# Reading a nanobody interface on a Deinococcus Excalibur domain protein

The surface this nanobody covers is mostly loops, with aromatic side chains on neighboring strands and a mix of positive and negative charges alongside. It belongs to an Excalibur calcium-binding domain-containing protein from Deinococcus.

Target sequence: MHRLIRPLLPLLLCGAAHATPAWVMPVTKLYPVPNQTSAPVRTLNARTALNLNRCYALWCDVQFGATRGWILRAAVNTTGDCRRLVPLGLKDLRRTEAAYHTSRDPNRNGVACEPMDRPLLGR

Starting nanobody: QVQLVESGGGLVRTGGSLRLSCAASGSDFSDSVFKWYRQAPGLQREWIATIITDDLAFYASSVEGRFTGSRENEETVYLYLNNLEPEDTAVYYCEVELYSPLGSYWGQGTQVTVSS

In silico complex, binder last:
């Protein structure tokens, strides 16, 4: 007696992606490259949900449905605290950014999720 | 203060190659985005490449397949210019985008001249 259990293959769908649920706060353009002079792929309505891969400087690498693209970092928010946000490149957040929140700015200097200074411990 | 210095421009014959360098200093450039632009006389500045990592780079259609960017480290990027043509004659500029300190920072440019 053989049983073909269709193993639910552990979907290595995420073999390359670190997708994080996120959203845009304002109406936001989605670009094919991280360059504002390029033609946008589409315009996203305010509060549109998407997946965040990582941010670099002023840009976030995102997935919206089947489309991979780039949006300005200032528009992006996600859940979690700075331990989650800093590895995503959501660091040194100014009060004008969607991801800024006072809960992420414990020293209240108007810059949320500042990376730690040089490591003092663990060296 | 953030400073960028381009180098490696020069005079080259059609079909030749050059390597441009951009060296940045004065900040932490982890997670920075480097871009290359060019400007020919009388024309608008043209975006030609964006380099985030060795594996995350983007090119304008006018140069794709001929130009290749690389990132040696957090402070240094290269642009390899191959199969150069007279139409590639321009001043080439490096830009870095940073979030801390916030801004776009530019080098002085390096001249590339392609002779027939």
């Amino acid at each position: 007696m053989h049983r073909l259990i269709r193993p639910l293959l552990p979907l290595l769908l995420c073999g390359a992606a670190h997708a994080t649920p996120a959203w845009v706060m304002p109406v936001t353009k989605l670009y094919p490259v991280p360059n504002q002079t390029s033609a946008p792929v589409r315009t996203l309505n305010a509060r549109t949900a998407l997946n965040l891969n990582r941010c670099y400087a002023l840009w976030c690498d995102v997935q919206f449905g089947a489309t991979r693209g780039w949006i300005l970092r200032a528009a992006v928010n996600t859940t979690g605290d700075c331990r989650r946000l800093v590895p995503l490149g959501l660091k040194d957040l100014r009060r004008t950014e969607a991801a800024y929140h006072t809960s992420r700015d414990p020293n209240r200097n108007g810059v949320a999720c500042e990376p730690m200074d040089r490591p003092l411990l663990g060296r | 203060q953030v400073q960028l210095v381009e180098s490696g421009g020069g005079l080259v014959r059609t079909g030749g190659s050059l390597r441009l360098s951009c060296a940045a200093s004065g900040s932490d450039f982890s997670d920075s985005v480097f871009k290359w632009y060019r400007q020919a006389p009388g024309l608008q500045r043209e975006w030609i490449a964006t380099i985030i990592t060795d594996d995350l780079a983007f090119y304008a259609s006018s140069v794709e397949g001929r130009f290749t960017g690389s990132r040696e480290n957090e402070e240094t990027v290269y642009l390899y210019l191959n199969n150069l043509e007279p139409e590639d004659t321009a001043v080439y500029y490096c830009e870095v985008e940073l979030y801390s300190p916030l801004g776009s920072y530019w080098g002085q440019g390096t001249q590339v001249t392609v002779s027939s």

Numbering is sequential along each chain and follows no antibody scheme. All structures and binding effects here are computed, and would need confirming at the bench. Each candidate carries swaps in the binder and is compared with the running best, initially the starting nanobody.

## Candidate 1: serine 32 to aspartate

The binder's Ser32, in CDR1, only grazes the target's Ala57. Changing it to aspartate is predicted to weaken binding.

Asp32 merely brushes the target's Tyr56 and Ala57. It may pay for bringing a charge to the interface without a partner, despite some contacts gained elsewhere.

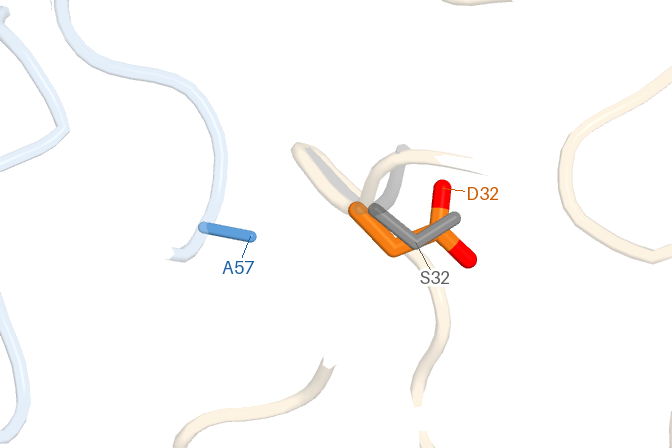
Serine 32 to aspartate near the target's Ala57, with the old side chain gray, the new one orange and the target blue. Dashes in these pictures mark polar contacts in a single prediction; the description keeps to bonds found in a majority of the models.

## Candidate 2: aspartate 31 to serine

Asp31 in CDR1 forms salt bridges with the target's Arg54 and Lys91, plus a backbone hydrogen bond with Ala57. After the swap to serine, the model suggests the binder likely binds more loosely.

The backbone bond survives, but the salt bridges go. The binder's Asp28 pairs with the target's Arg118, apparently without making up the loss.

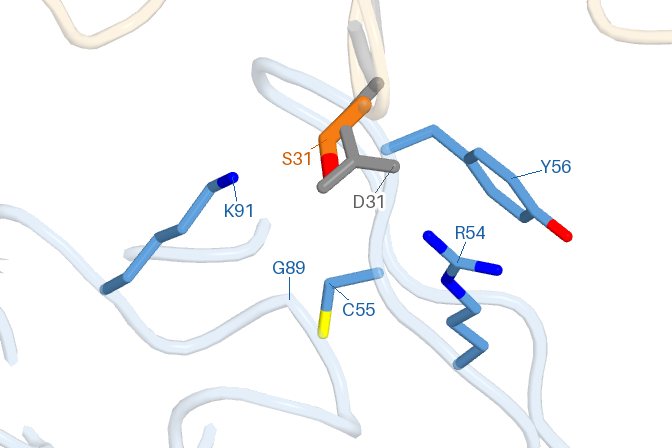
Aspartate 31 to serine, with the target's Arg54, Tyr56 and Lys91.

## Candidate 3: threonine 53 to serine, tyrosine 99 to glycine, serine 100 to alanine

Thr53 in CDR2 has no steady contact. In CDR3, Tyr99 lies against the target's Ala57, Leu58, Arg73, Asp92, Arg94 and Glu97, hydrogen bonding to the last, while Ser100 rests on Asp92. After these swaps, the predicted affinity is higher, making this the running best.

Ser53 stays uninvolved, Gly99 makes only glancing contacts, and Ala100 still meets Asp92. The binder's Leu102 now reaches the target's Arg94. Removing the ring may let CDR3 settle more comfortably, but no swap can be credited alone.

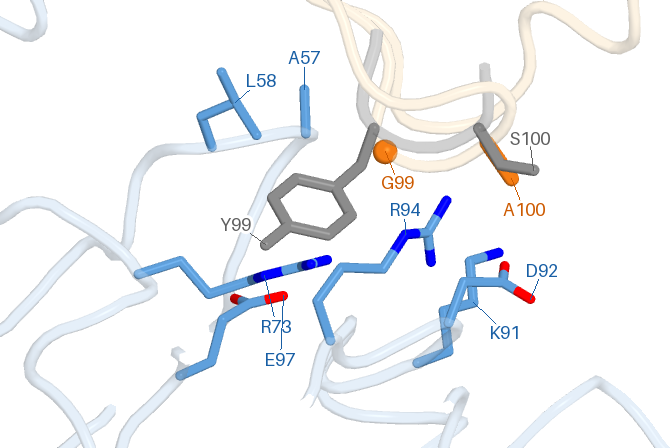
Tyrosine 99 to glycine and serine 100 to alanine, with target residues including Arg73, Asp92 and Arg94.

## Candidate 4: glycine 99 to lysine

The binder's Gly99 skims the target's Ala57, Arg73, Asp92 and Arg94. Here is the call for lysine: predicted binding is sharply down.

Lys99 gains a salt bridge to the target's Glu97 and presses against Ala57, Leu58 and Arg73. That puts its positive charge beside Arg73, and repulsion plus crowding probably outweigh the bridge.

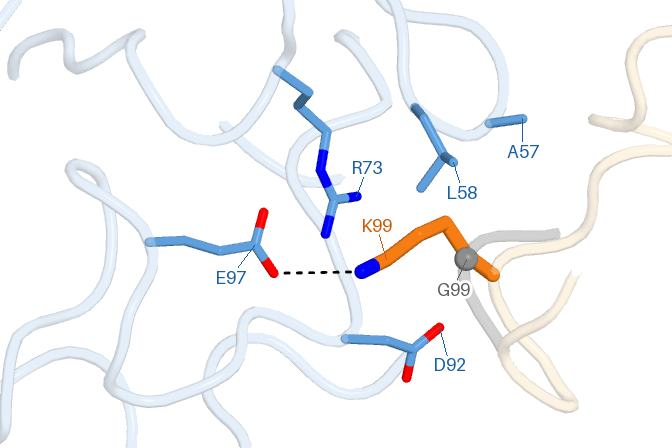
Glycine 99 to lysine, with target residues including Leu58, Arg73 and Glu97.

## Candidate 5: leucine 102 to tyrosine

Leu102 in CDR3 leans on the target's Arg94. Tyrosine here improves predicted binding and joins the running best.

Tyr102 keeps Arg94 and also reaches the target's Leu58, while the binder's Thr50 gains a hydrogen bond to the backbone of Pro34. A broad ring plausibly suits both the leucine and arginine's flat charged end.

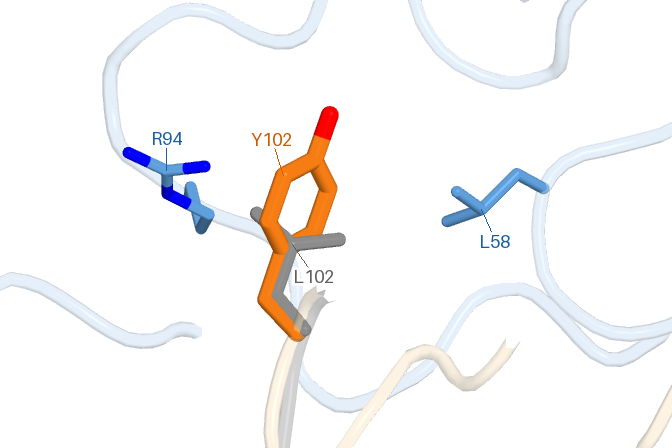
Leucine 102 to tyrosine, with the target's Leu58 and Arg94.

## Candidate 6: aspartate 54 to serine

Asp54 in CDR2 has no lasting contact with the target. With serine there, the binder is expected to bind about as before, so the running best stands.

Ser54 finds no partner either, suggesting that this charge contributes little.

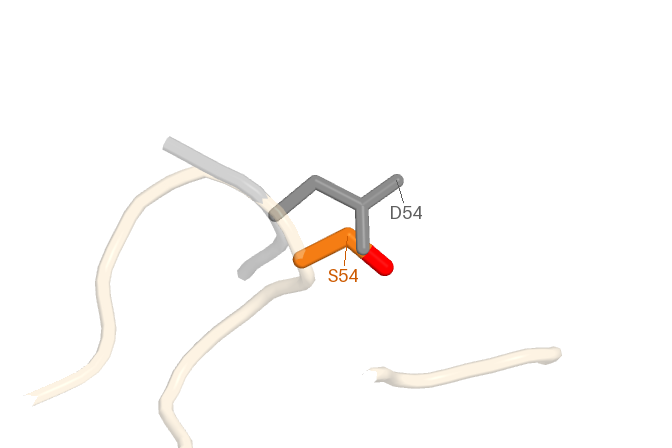
Aspartate 54 to serine, with no target residue close enough to draw.

## Candidate 7: aspartate 31 to glutamate, threonine 50 to tryptophan, isoleucine 52 to valine

Asp31 engages the target's Arg54, Lys91 and Ala57. In CDR2, Thr50 sits on the target's Pro34 and bonds to its backbone, while Ile52 rests against Tyr56 and Trp70. After these swaps, the computed affinity is far lower.

No reliable binding arrangement emerges, so there are no new contacts to read. Tryptophan's bulk is a reasonable suspect, but the effects cannot be separated.

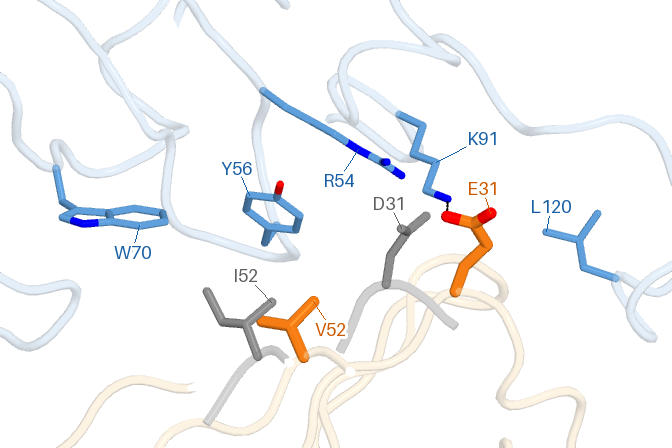
Aspartate 31 to glutamate and isoleucine 52 to valine, with target residues including Arg54, Tyr56, Trp70 and Lys91.

## Candidate 8: glycine 103 to arginine

Gly103 in CDR3 makes no steady contact. The call for arginine is that predicted binding is essentially flat, and the swap is not kept.

Arg103 also stays clear of the target, which probably explains the tolerance. The binder's Asp31 loses its bridge to Arg54 and rearranges its bonding to Ala57, with no evident net cost.

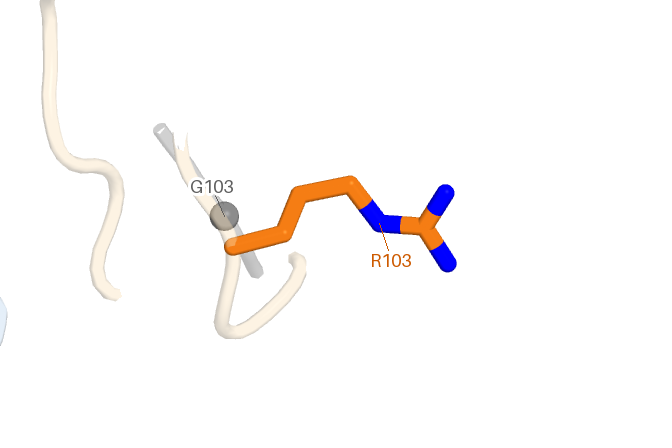
Glycine 103 to arginine, with no target residue within drawing range.

## Candidate 9: phenylalanine 58 to methionine

Phe58 in CDR2 nestles against the target's Val33, Pro34 and Trp70. Methionine here weakens modelled binding.

Met58 touches the same residues, but a flexible chain probably fits proline and tryptophan less snugly than a flat ring. The binder's Thr50 also loses its hydrogen bond to Pro34.

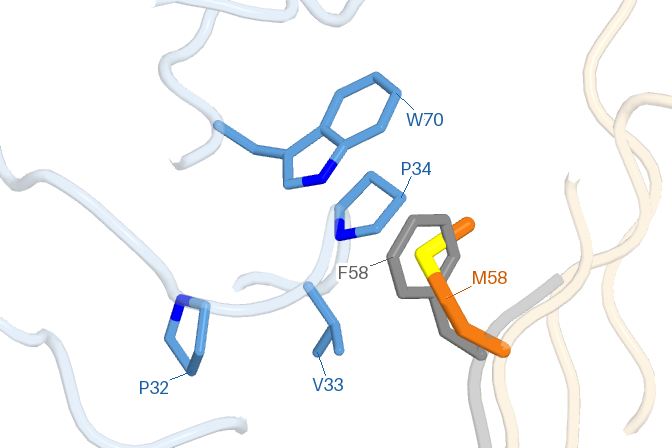
Phenylalanine 58 to methionine, with the target's Pro32, Val33, Pro34 and Trp70.

## Candidate 10: isoleucine 52 to phenylalanine

The binder's Ile52 contacts the target's Tyr56 and Trp70. After the swap to phenylalanine, the binder is predicted to bind much more loosely.

Phe52 keeps those partners and adds Pro34, but the binder's Thr50 loses its bond to Pro34 and its Leu56 comes off Tyr56. The larger ring seems to displace its neighbors.

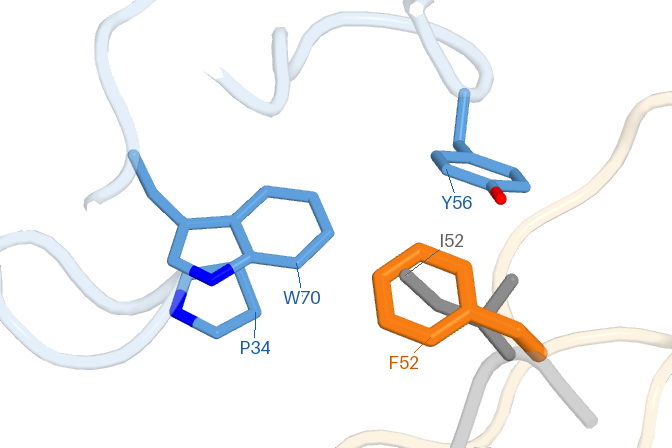
Isoleucine 52 to phenylalanine, with the target's Pro34, Tyr56 and Trp70.

## Candidate 11: glutamate 97 to arginine

The binder's own Glu97, in CDR3, hydrogen bonds to the target's Trp59. With arginine there, the predicted affinity is far lower.

The model cannot place this binder with confidence. Glutamate can accept a hydrogen bond from tryptophan's ring NH, whereas arginine is a bulkier donor, which may explain the loss.

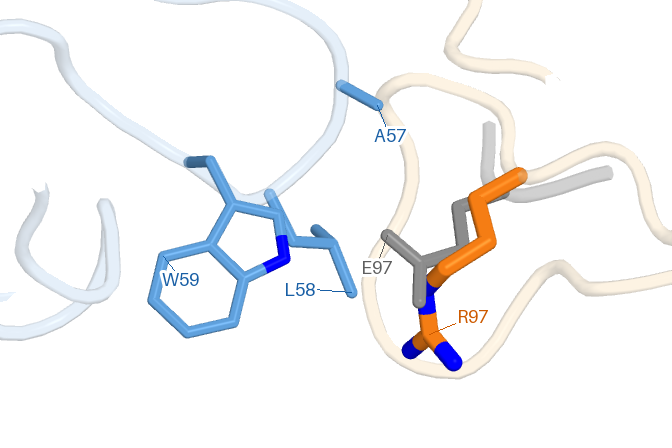
Glutamate 97 to arginine, with the target's Ala57, Leu58 and Trp59.

## Candidate 12: proline 101 to threonine

Pro101 in CDR3 has no steady hold on the target. For threonine, the call is that predicted binding is up, and this becomes the running best.

Thr101 makes a backbone hydrogen bond with the target's Arg94, and the binder's Gly99 makes one with Arg73. Replacing proline restores a backbone NH and frees the loop, probably helping it align. The binder's Glu97 also meets Leu58. Notably, the gain comes despite Asp31 losing its salt bridges.

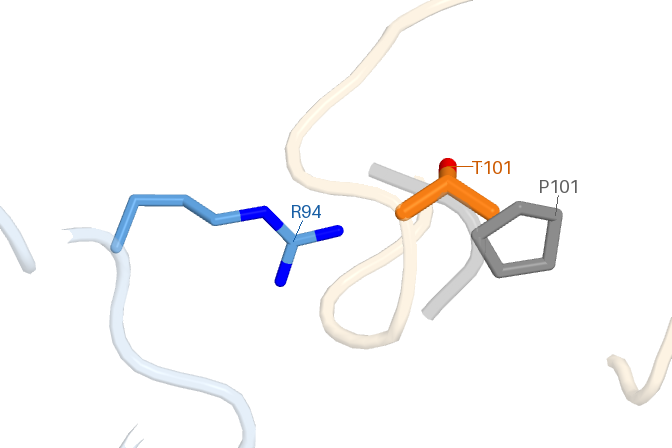
Proline 101 to threonine, with the target's Arg94.

## Candidate 13: phenylalanine 58 to methionine, glutamate 97 to aspartate, tyrosine 102 to phenylalanine

The binder's Phe58 covers the target's Val33, Pro34 and Trp70, and its Glu97 touches Leu58 and bonds to Trp59. Its Tyr102 lies on the target's Leu58, Arg94 and Glu97. Together, these swaps greatly weaken predicted binding.

No trustworthy placement results. Methionine was already unfavorable alone, and aspartate may be too short to reach Trp59, but neither CDR3 swap is tested separately.

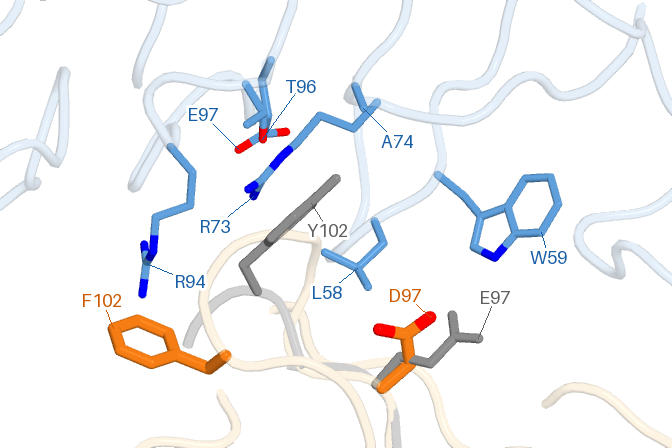
Tyrosine 102 to phenylalanine and glutamate 97 to aspartate, laid onto the earlier design's pose, with target residues including Leu58, Trp59 and Arg94.

## Candidate 14: threonine 50 to tyrosine

The binder's Thr50 touches the target's Pro34 and bonds to its backbone. After the swap to tyrosine, the binder is expected to bind far more loosely.

Tyr50 still meets Pro34, and both contacts and hydrogen bonds to Trp59. However, the binder's Thr50 and Lys35 bonds to Pro34 disappear, as does Gly99's to Arg73. The ring probably wedges the surfaces out of register.

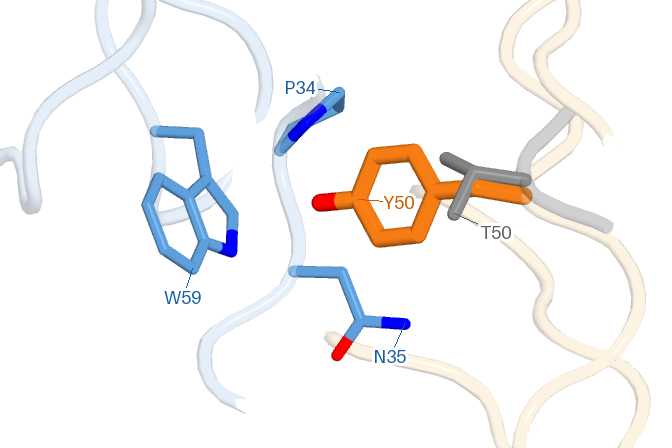
Threonine 50 to tyrosine, with the target's Pro34, Asn35 and Trp59.

## Candidate 15: phenylalanine 58 to glutamate

The binder's Phe58 sits on the target's Val33, Pro34 and Trp70. With glutamate in its place, the computed affinity is much lower.

The binder no longer has a dependable modelled position. Likely, this greasy patch cannot repay the cost of stripping water from a carboxylate.

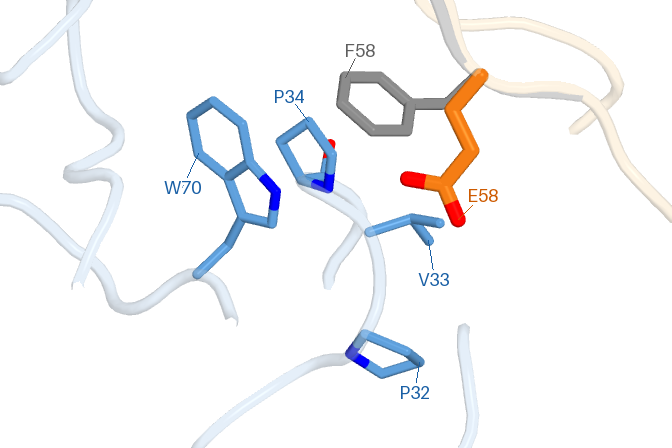
Phenylalanine 58 to glutamate, laid onto the earlier design's pose, with target residues including Val33, Pro34 and Trp70.

## Candidate 16: leucine 98 to glutamine

Leu98 in CDR3 just brushes the target's Ala57 and Leu58. The call for glutamine is that predicted binding is about flat, so leucine stays.

Gln98 makes the same faint contacts, suggesting that side-chain polarity matters little here.

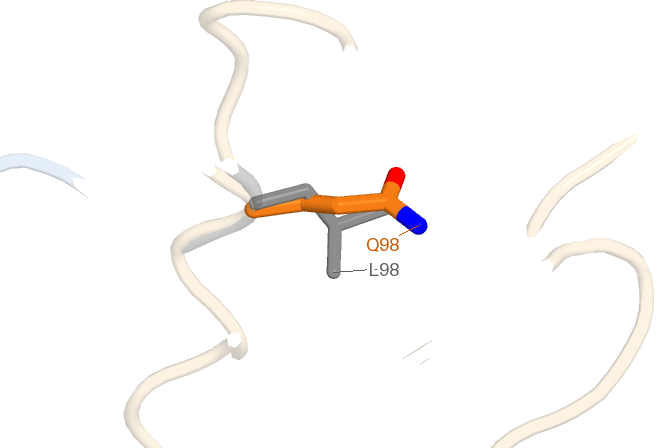
Leucine 98 to glutamine, with no target residue near enough to show.

## Candidate 17: aspartate 31 to asparagine, aspartate 54 to serine, glycine 99 to alanine

The binder's Asp31 bonds to the backbone of the target's Ala57, touches Lys91 and sits near the like-charged Asp92. Asp54 has no steady partner, and Gly99 bonds through its backbone to the target's Arg73. The combination weakens predicted binding.

Asn31 keeps its contacts without the repulsion, and Ser54 remains uninvolved. Ala99 touches Ala57 but loses the Arg73 bond, while the binder's Glu97 leaves Leu58. Even a methyl may crowd position 99, though asparagine could also contribute.

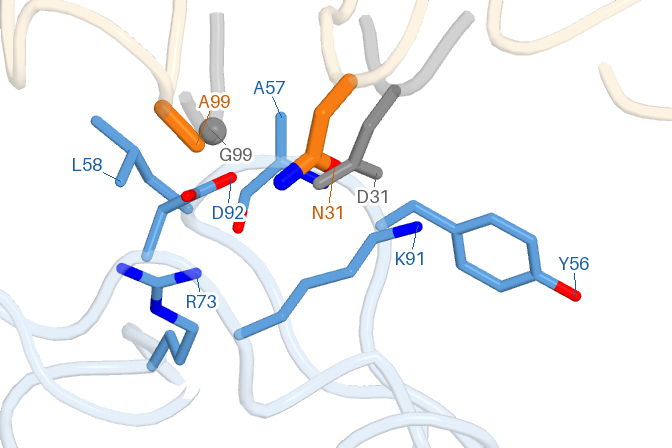
Aspartate 31 to asparagine and glycine 99 to alanine, with target residues including Ala57, Arg73, Lys91 and Asp92.

## What this target wants from a binder

The best design overall is candidate 12, carrying Ser53, Gly99, Ala100, Thr101 and Tyr102. It is predicted to bind far better than the start, with a confidently modelled interface.

Final nanobody: QVQLVESGGGLVRTGGSLRLSCAASGSDFSDSVFKWYRQAPGLQREWIATIISDDLAFYASSVEGRFTGSRENEETVYLYLNNLEPEDTAVYYCEVELGATYGSYWGQGTQVTVSS

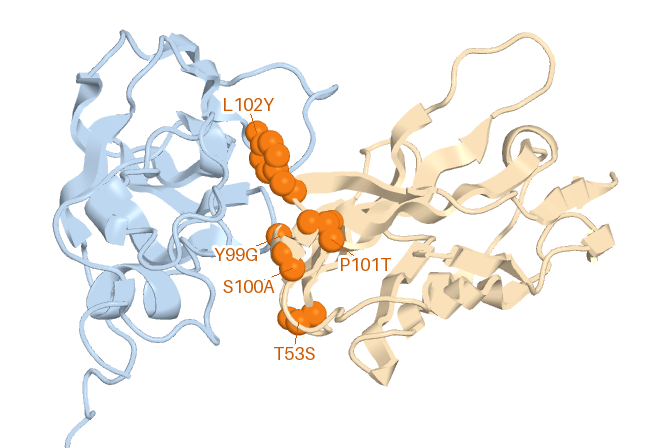
The whole final complex, with the target pale blue, the binder pale orange and side chains that differ from the start as orange spheres.

The predictions favor a snug hydrophobic face against the target's Val33, Pro34, Tyr56 and Trp70: a ring at binder position 58, isoleucine at 52, and a small threonine at 50, which joins Lys35 in bonding to Pro34's backbone. The binder's Val33, Trp47 and Leu56 add packing, though none was varied.

In CDR3, they favor glutamate at 97 for the target's Trp59, and a Gly99, Ala100, Thr101 stretch whose backbone bonds to Arg73 and Arg94. Tyrosine at 102 covers the target's Leu58 and Arg94. Aspartate remains the best-supported choice at 31, even without its original salt bridges, while positions 54, 98 and 103 tolerate the swaps tried.

The predictions argue against large rings at 50 or 52, positive charge at 97 or 99, acids at 32 or 58, and proline at 101. On this surface, an added contact seems to help only when it leaves the neighboring packing and backbone bonds in place.